# Designing a minibinder against a ParE-like toxin

The target is a ParE-like toxin of a type II ParDE toxin-antitoxin system from Bacteroidota.

Target sequence: MIVFDFELNYFEEVERDIDEAKLWYYEQSPDTDLEERFAKAIKEIILKIQKNPFIYSPIFKNIRIAHPKIFPYGVHFYIEEDIKQITIVAILHNKQDRTKLKKRL

Starting binder: NESLREDLKELFNFMYREYKENYPDEDPEKFKDALAAVFAAALDGASSEELEAIAAEKAVDADIMDMLTLAIAWIRMMRHLAKREEEEQ

The two are predicted to dock like this:
């Protein structure tokens, strides 16, 4: 069994990224659990990154992006293999995918 | 740092090419002008907050602002990695 023992680190801006996205989903659908589902999807994709970060190919130099299946966001991260750390840099919205998500809800 | 400077130049070219590929019907010079302003300030050592202010001033539409936001996030990452590498030598 291949298990990567990577520790997660976060840039301080990531908390702001998550909070802003959660607020946006709350404002779009305050009577639903969409905000909570977003937070869960982010947590789940980060856990997937932690278990096997190498399945996400680098896009530019050391930067890799993982996408939750439903939400139009990318989790940007890099790997420091020598110290067994993964650093989450940003969680950013793709404007075009935001339009598609609204149509599905 | 000369390695960071080279990485930033490569990122500039990458972002410009990504814009042209994603927005083939748009005039790419508007993006290039805004991107150049952000990257020139980054090479001069401007803070992330200063870069965000420049992006907000220069972005002529939301798509350009989104691309500049991405670029600034990656500039922060490259600066962090460059600083770590210098401290390890």
């Amino acid at each position: 069994m291949i298990v990567f023992d990577f520790e997660l680190n976060y840039f301080e801006e990531v908390e702001r990224d998550i909070d802003e996205a959660k607020l946006w989903y709350y404002e779009q659908s305050p009577d639903t659990d969409l905000e909570e589902r977003f937070a869960k999807a982010i947590k789940e994709i980060i856990l997937k990154i932690q278990k096997n970060p190498f399945i996400y190919s680098p896009i530019f130099k050391n930067i890799r992006i993982a996408h939750p299946k439903i939400f139009p966001y990318g989790v940007h991260f890099y790997i420091e293999e020598d110290i067994k750390q993964i650093t989450i840099v940003a969680i950013l919205h793709n404007k075009q995918d935001r339009t598609k998500l609204k149509k599905r809800l | 740092n000369e390695s960071l400077r080279e990485d930033l130049k490569e990122l500039f070219n990458f972002m410009y090419r990504e814009y042209k590929e994603n927005y083939p019907d748009e005039d790419p010079e508007k993006f290039k002008d805004a991107l150049a302003a952000v990257f020139a300030a980054a090479l001069d050592g401007a803070s992330s907050e200063e870069l965000e202010a420049i992006a907000a001033e220069k972005a002529v539409d939301a798509d350009i602002m989104d691309m500049l936001t991405l670029a600034i996030a990656w500039i922060r990452m490259m600066r962090h990695l460059a600083k770590r590498e210098e401290e390890e030598q």

All structures and changes in binding described here are computed predictions, unconfirmed by measurement.

## Helices 1 and 4 against the target

What happens with A73→E, in the binder's helix 4? Computed binding falls far below that of the starting design. A73 only grazes target V89 and A90, and with glutamate the binder cannot be placed reliably. A larger, charged side chain probably does not fit against this nonpolar stretch of strand.

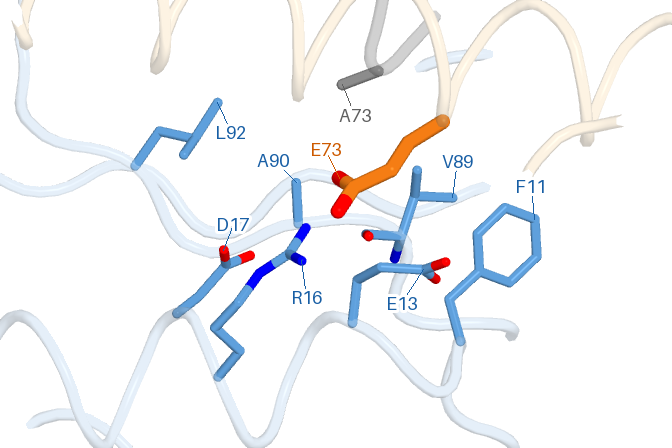
A73→E near target F11, E13, V89 and A90, with the old side chain gray, the new one orange and target residues blue. Each close-up shows one of several predicted models, with close polar atoms joined by dashes; the discussion ignores those that don't recur across predictions.

How does E10→M fare in helix 1? Predicted binding is about the same, so the start remains the best design so far. Methionine keeps the glutamate's contact with target F60 but gives up its salt bridge to target K61, suggesting that this charge pair is dispensable.

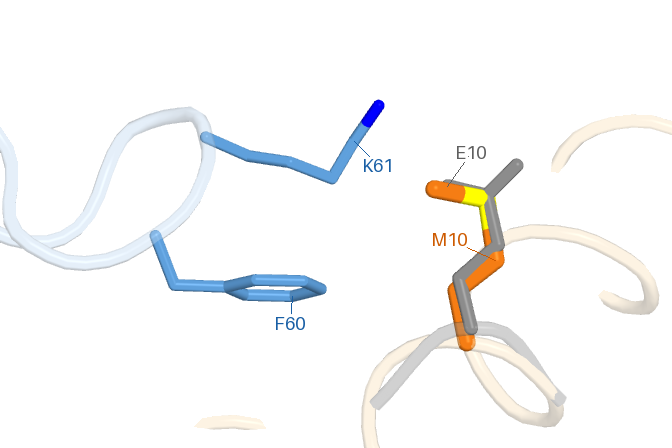
E10→M beside target F60 and K61.

What does A62→P do, early in helix 4? It brings a large predicted loss. The alanine lightly brushes target K95, while the proline design has no dependable modelled placement. Proline lacks a backbone amide hydrogen and restricts the chain, so it may disturb the start of this helix.

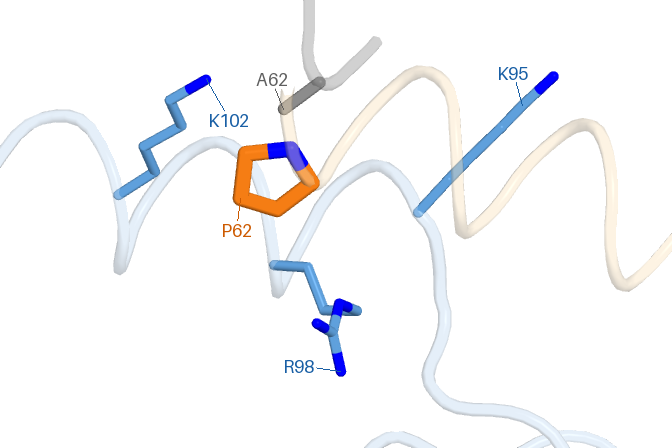
A62→P near target K95, R98 and K102.

## The binder loop after helix 1

Does Y23→Q make a difference? Computed binding hardly moves, and the mutation is set aside. Neither the aromatic ring nor the amide makes a lasting contact with the target from this loop.

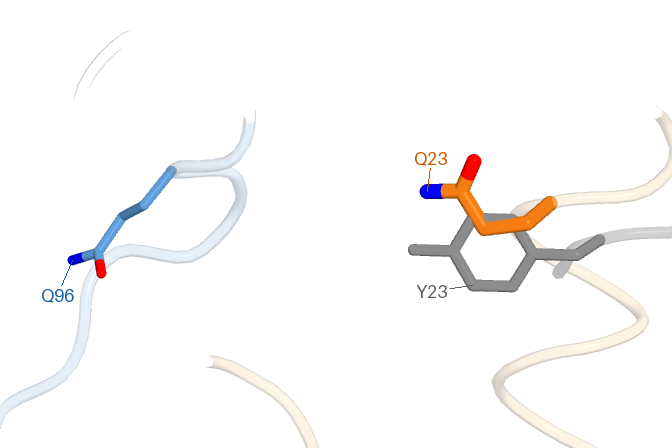
Y23→Q shown with target Q96.

## Around the target's F60 loop and Y78 strand

What comes of M78→F in helix 4? Computed binding goes up sharply, and this becomes the best design so far. Methionine lies against target F60, whereas phenylalanine reaches both F60 and K61. The broad, rigid ring plausibly covers this loop better than a flexible chain. Nearby, binder F14 gains contact with target I59, though binder W74 loses its contact with target F60 and its hydrogen bond to target H76.

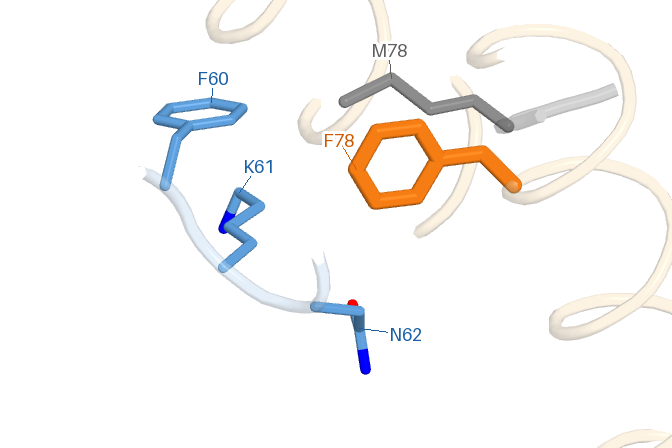
M78→F beside target F60, K61 and N62.

With binder F78 carried forward, what does F14→Q do in helix 1? It is expected to hurt considerably. Phenylalanine rests on target I59 and F60; glutamine retains only F60, and the binder shifts position. A polar amide is probably a poor partner for this hydrophobic patch.

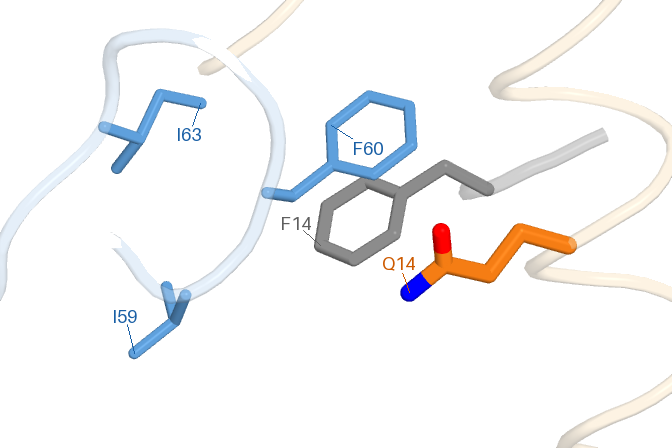
F14→Q near target I59, F60 and I63.

How about H80→Y, in helix 4? The predicted loss is large. Histidine touches target Y78 and hydrogen-bonds to target E80. Tyrosine keeps Y78 and adds target F11, but the hydrogen bond disappears and the binder moves. Either the missing bond or the bulkier ring could be responsible.

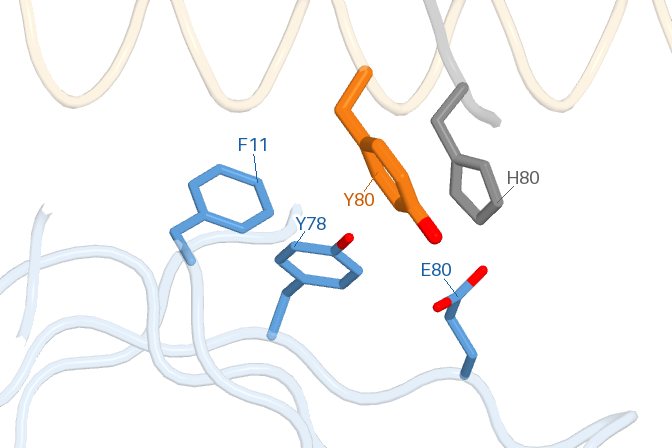
H80→Y among target F11, Y78 and E80.

What if the mutation in helix 1 is F14→Y? Computed binding stays level with the best design so far, which keeps its phenylalanine. Like glutamine, tyrosine holds target F60 and loses I59. Their different outcomes suggest that an aromatic ring here matters more than the I59 contact.

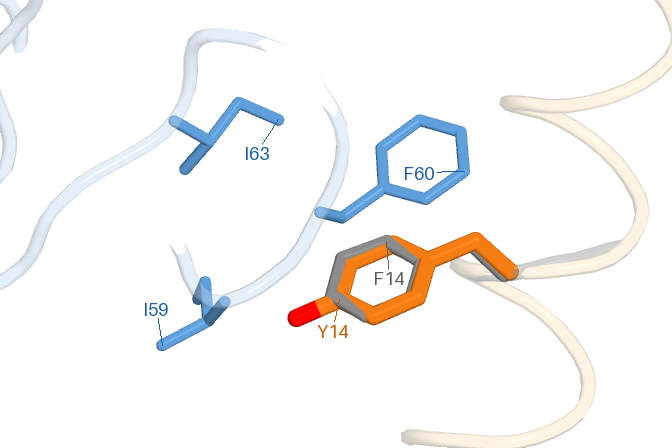
F14→Y near target I59, F60 and I63.

One helical turn away, what follows from L11→V? Computed binding goes down steeply. Both side chains touch target F60, so that contact alone does not explain the result. Valine is shorter and less suited to helices, and may support its neighbours less well: binder F14 loses target I59 as other contacts rearrange.

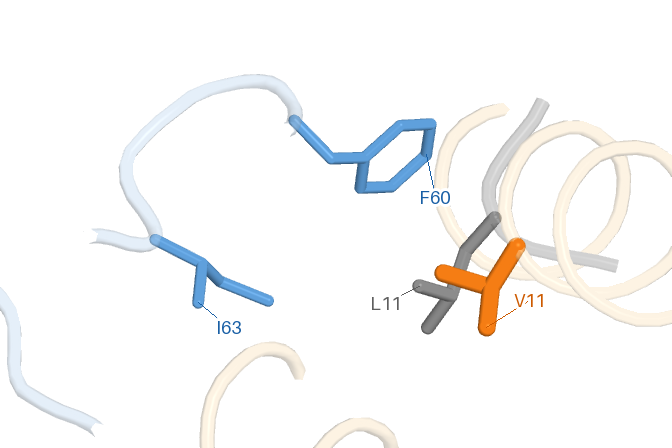
L11→V beside target F60 and I63.

## The target's L92 to K95 segment

What is the effect of L70→T in helix 4? It gives a predicted gain, making the design with F78 and T70 the best so far. Leucine contacts target H76 and L92, while the smaller threonine meets only L92. The binder resettles, with its E52 pairing with target R16, its D66 hydrogen-bonding to target H93 and its W74 reaching target I59. Less bulk may let the helix sit more favorably.

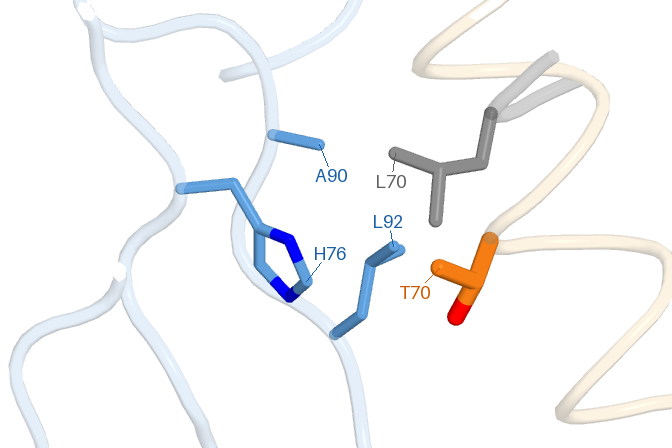
L70→T near target H76, A90 and L92.

On that background, how does D66→S fare, a turn earlier in the helix? Predicted binding is essentially unchanged, and aspartate stays. Serine only skims target H93 and loses the hydrogen bond, so that bond is unlikely to account for the preceding gain by itself.

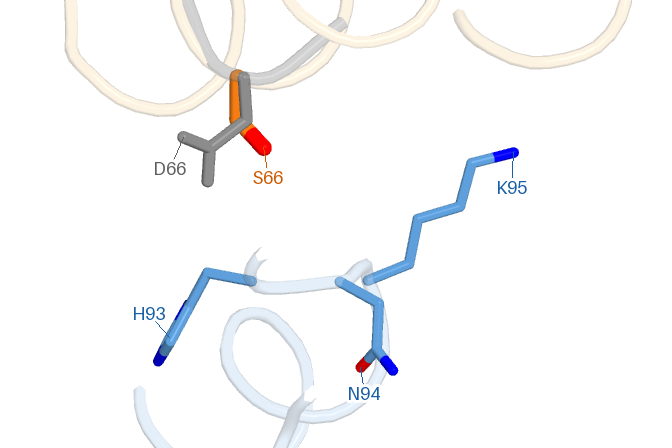
D66→S beside target H93, N94 and K95.

Back in the binder's loop, what does Y23→E bring? It is expected neither to help nor to hurt, and is not kept. Tyrosine has no persistent partner on the target, whereas glutamate forms a salt bridge with target K95. Such a pair may offer little over each charge's interactions with water.

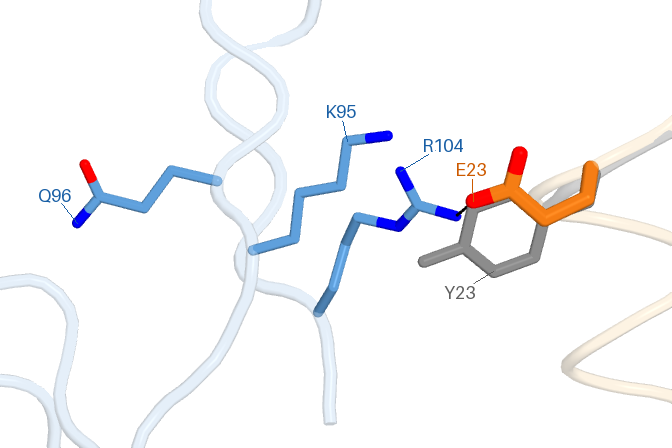
Y23→E near target K95, Q96 and R104.

## Polar contacts at target K61 and H93

Does E10→D change anything in helix 1? Computed binding holds steady, and glutamate is retained. The shorter acid still touches target F60 and K61 and preserves the salt bridge to K61. Together with the methionine design, this points to a tolerant position.

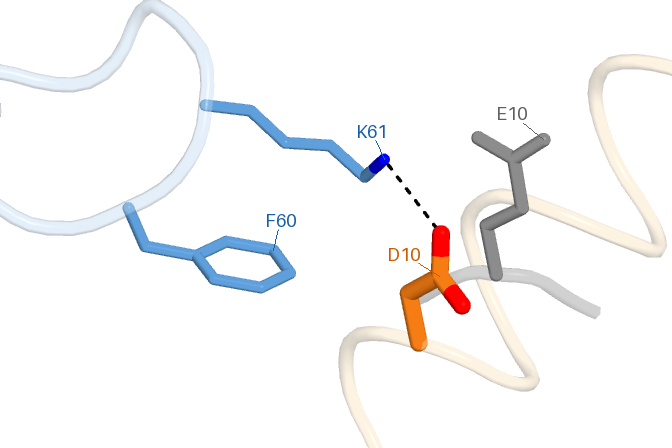
E10→D beside target F60 and K61.

And D66→E, which lengthens an acid in helix 4? There is no appreciable predicted change, so D66 remains. Glutamate keeps the hydrogen bond to target H93 and also leans against H93 and N94. As with serine, altering the amount of contact with this loop seems to matter little.

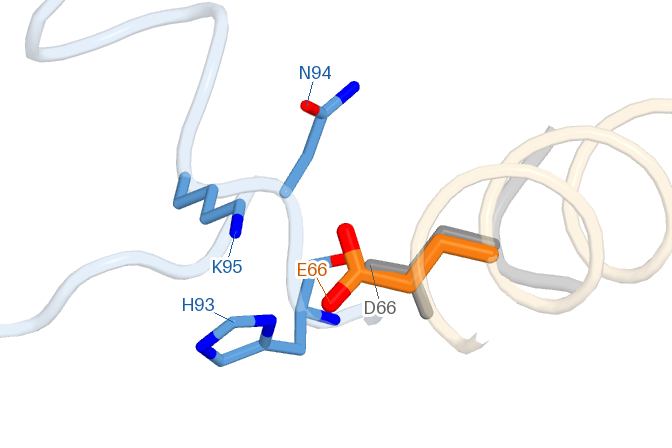
D66→E beside target H93, N94 and K95.

## Helix 4 over the target's strands

What happens with A73→I? Computed binding drops far below the best design so far. Isoleucine presses against target V89, A90 and L92, which alanine scarcely reaches. However, binder E52, D66 and R76 lose contacts with target R16, H93 and E13, respectively. Since glutamate also fares badly here, size is the likely problem: even a hydrophobic side chain may wedge the helix away.

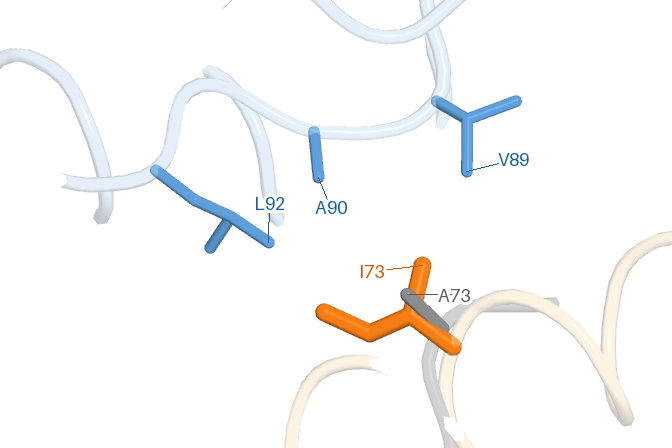
A73→I facing target V89, A90 and L92.

How does M77→I compare, one turn along? Predicted binding is much the same, and methionine stays. Both residues contact target F11, I63, Y78 and V89, so this hydrophobic pocket appears to accept either shape. New contacts from binder M15 to target L105 and from binder E18 to target R104 bring no net predicted benefit.

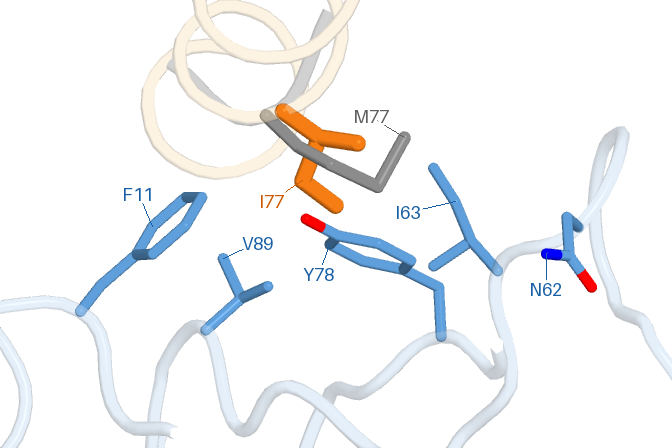
M77→I among target F11, I63, Y78 and V89.

## The whole interface

The best design overall carries L70→T/M78→F, with a large predicted gain over the start.

Final binder: NESLREDLKELFNFMYREYKENYPDEDPEKFKDALAAVFAAALDGASSEELEAIAAEKAVDADIMDMLTTAIAWIRMFRHLAKREEEEQ

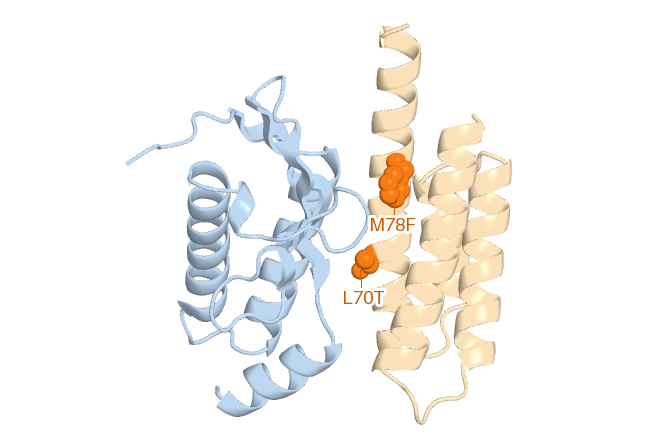
The final complex, with the target pale blue, the binder pale orange and the side chains of L70→T/M78→F as orange spheres.

The predictions favor a binder that surrounds target F60 with substantial hydrophobic side chains: leucine at binder position 11, an aromatic ring at 14 and phenylalanine at 78. Along helix 4, they favor threonine over leucine at 70, a small alanine at 73, methionine or isoleucine at 77, and histidine over tyrosine at 80. Binder W74 spans target I59, F60, I63 and H76 in the final model and looks central, although no mutation tests it.

Binder positions 10, 23 and 66 tolerate the substitutions tried, and adding or removing a polar contact there does little to computed binding. The changes to avoid, according to the predictions, are extra bulk at 73, proline at 62, glutamine at 14, valine at 11 and tyrosine at 80.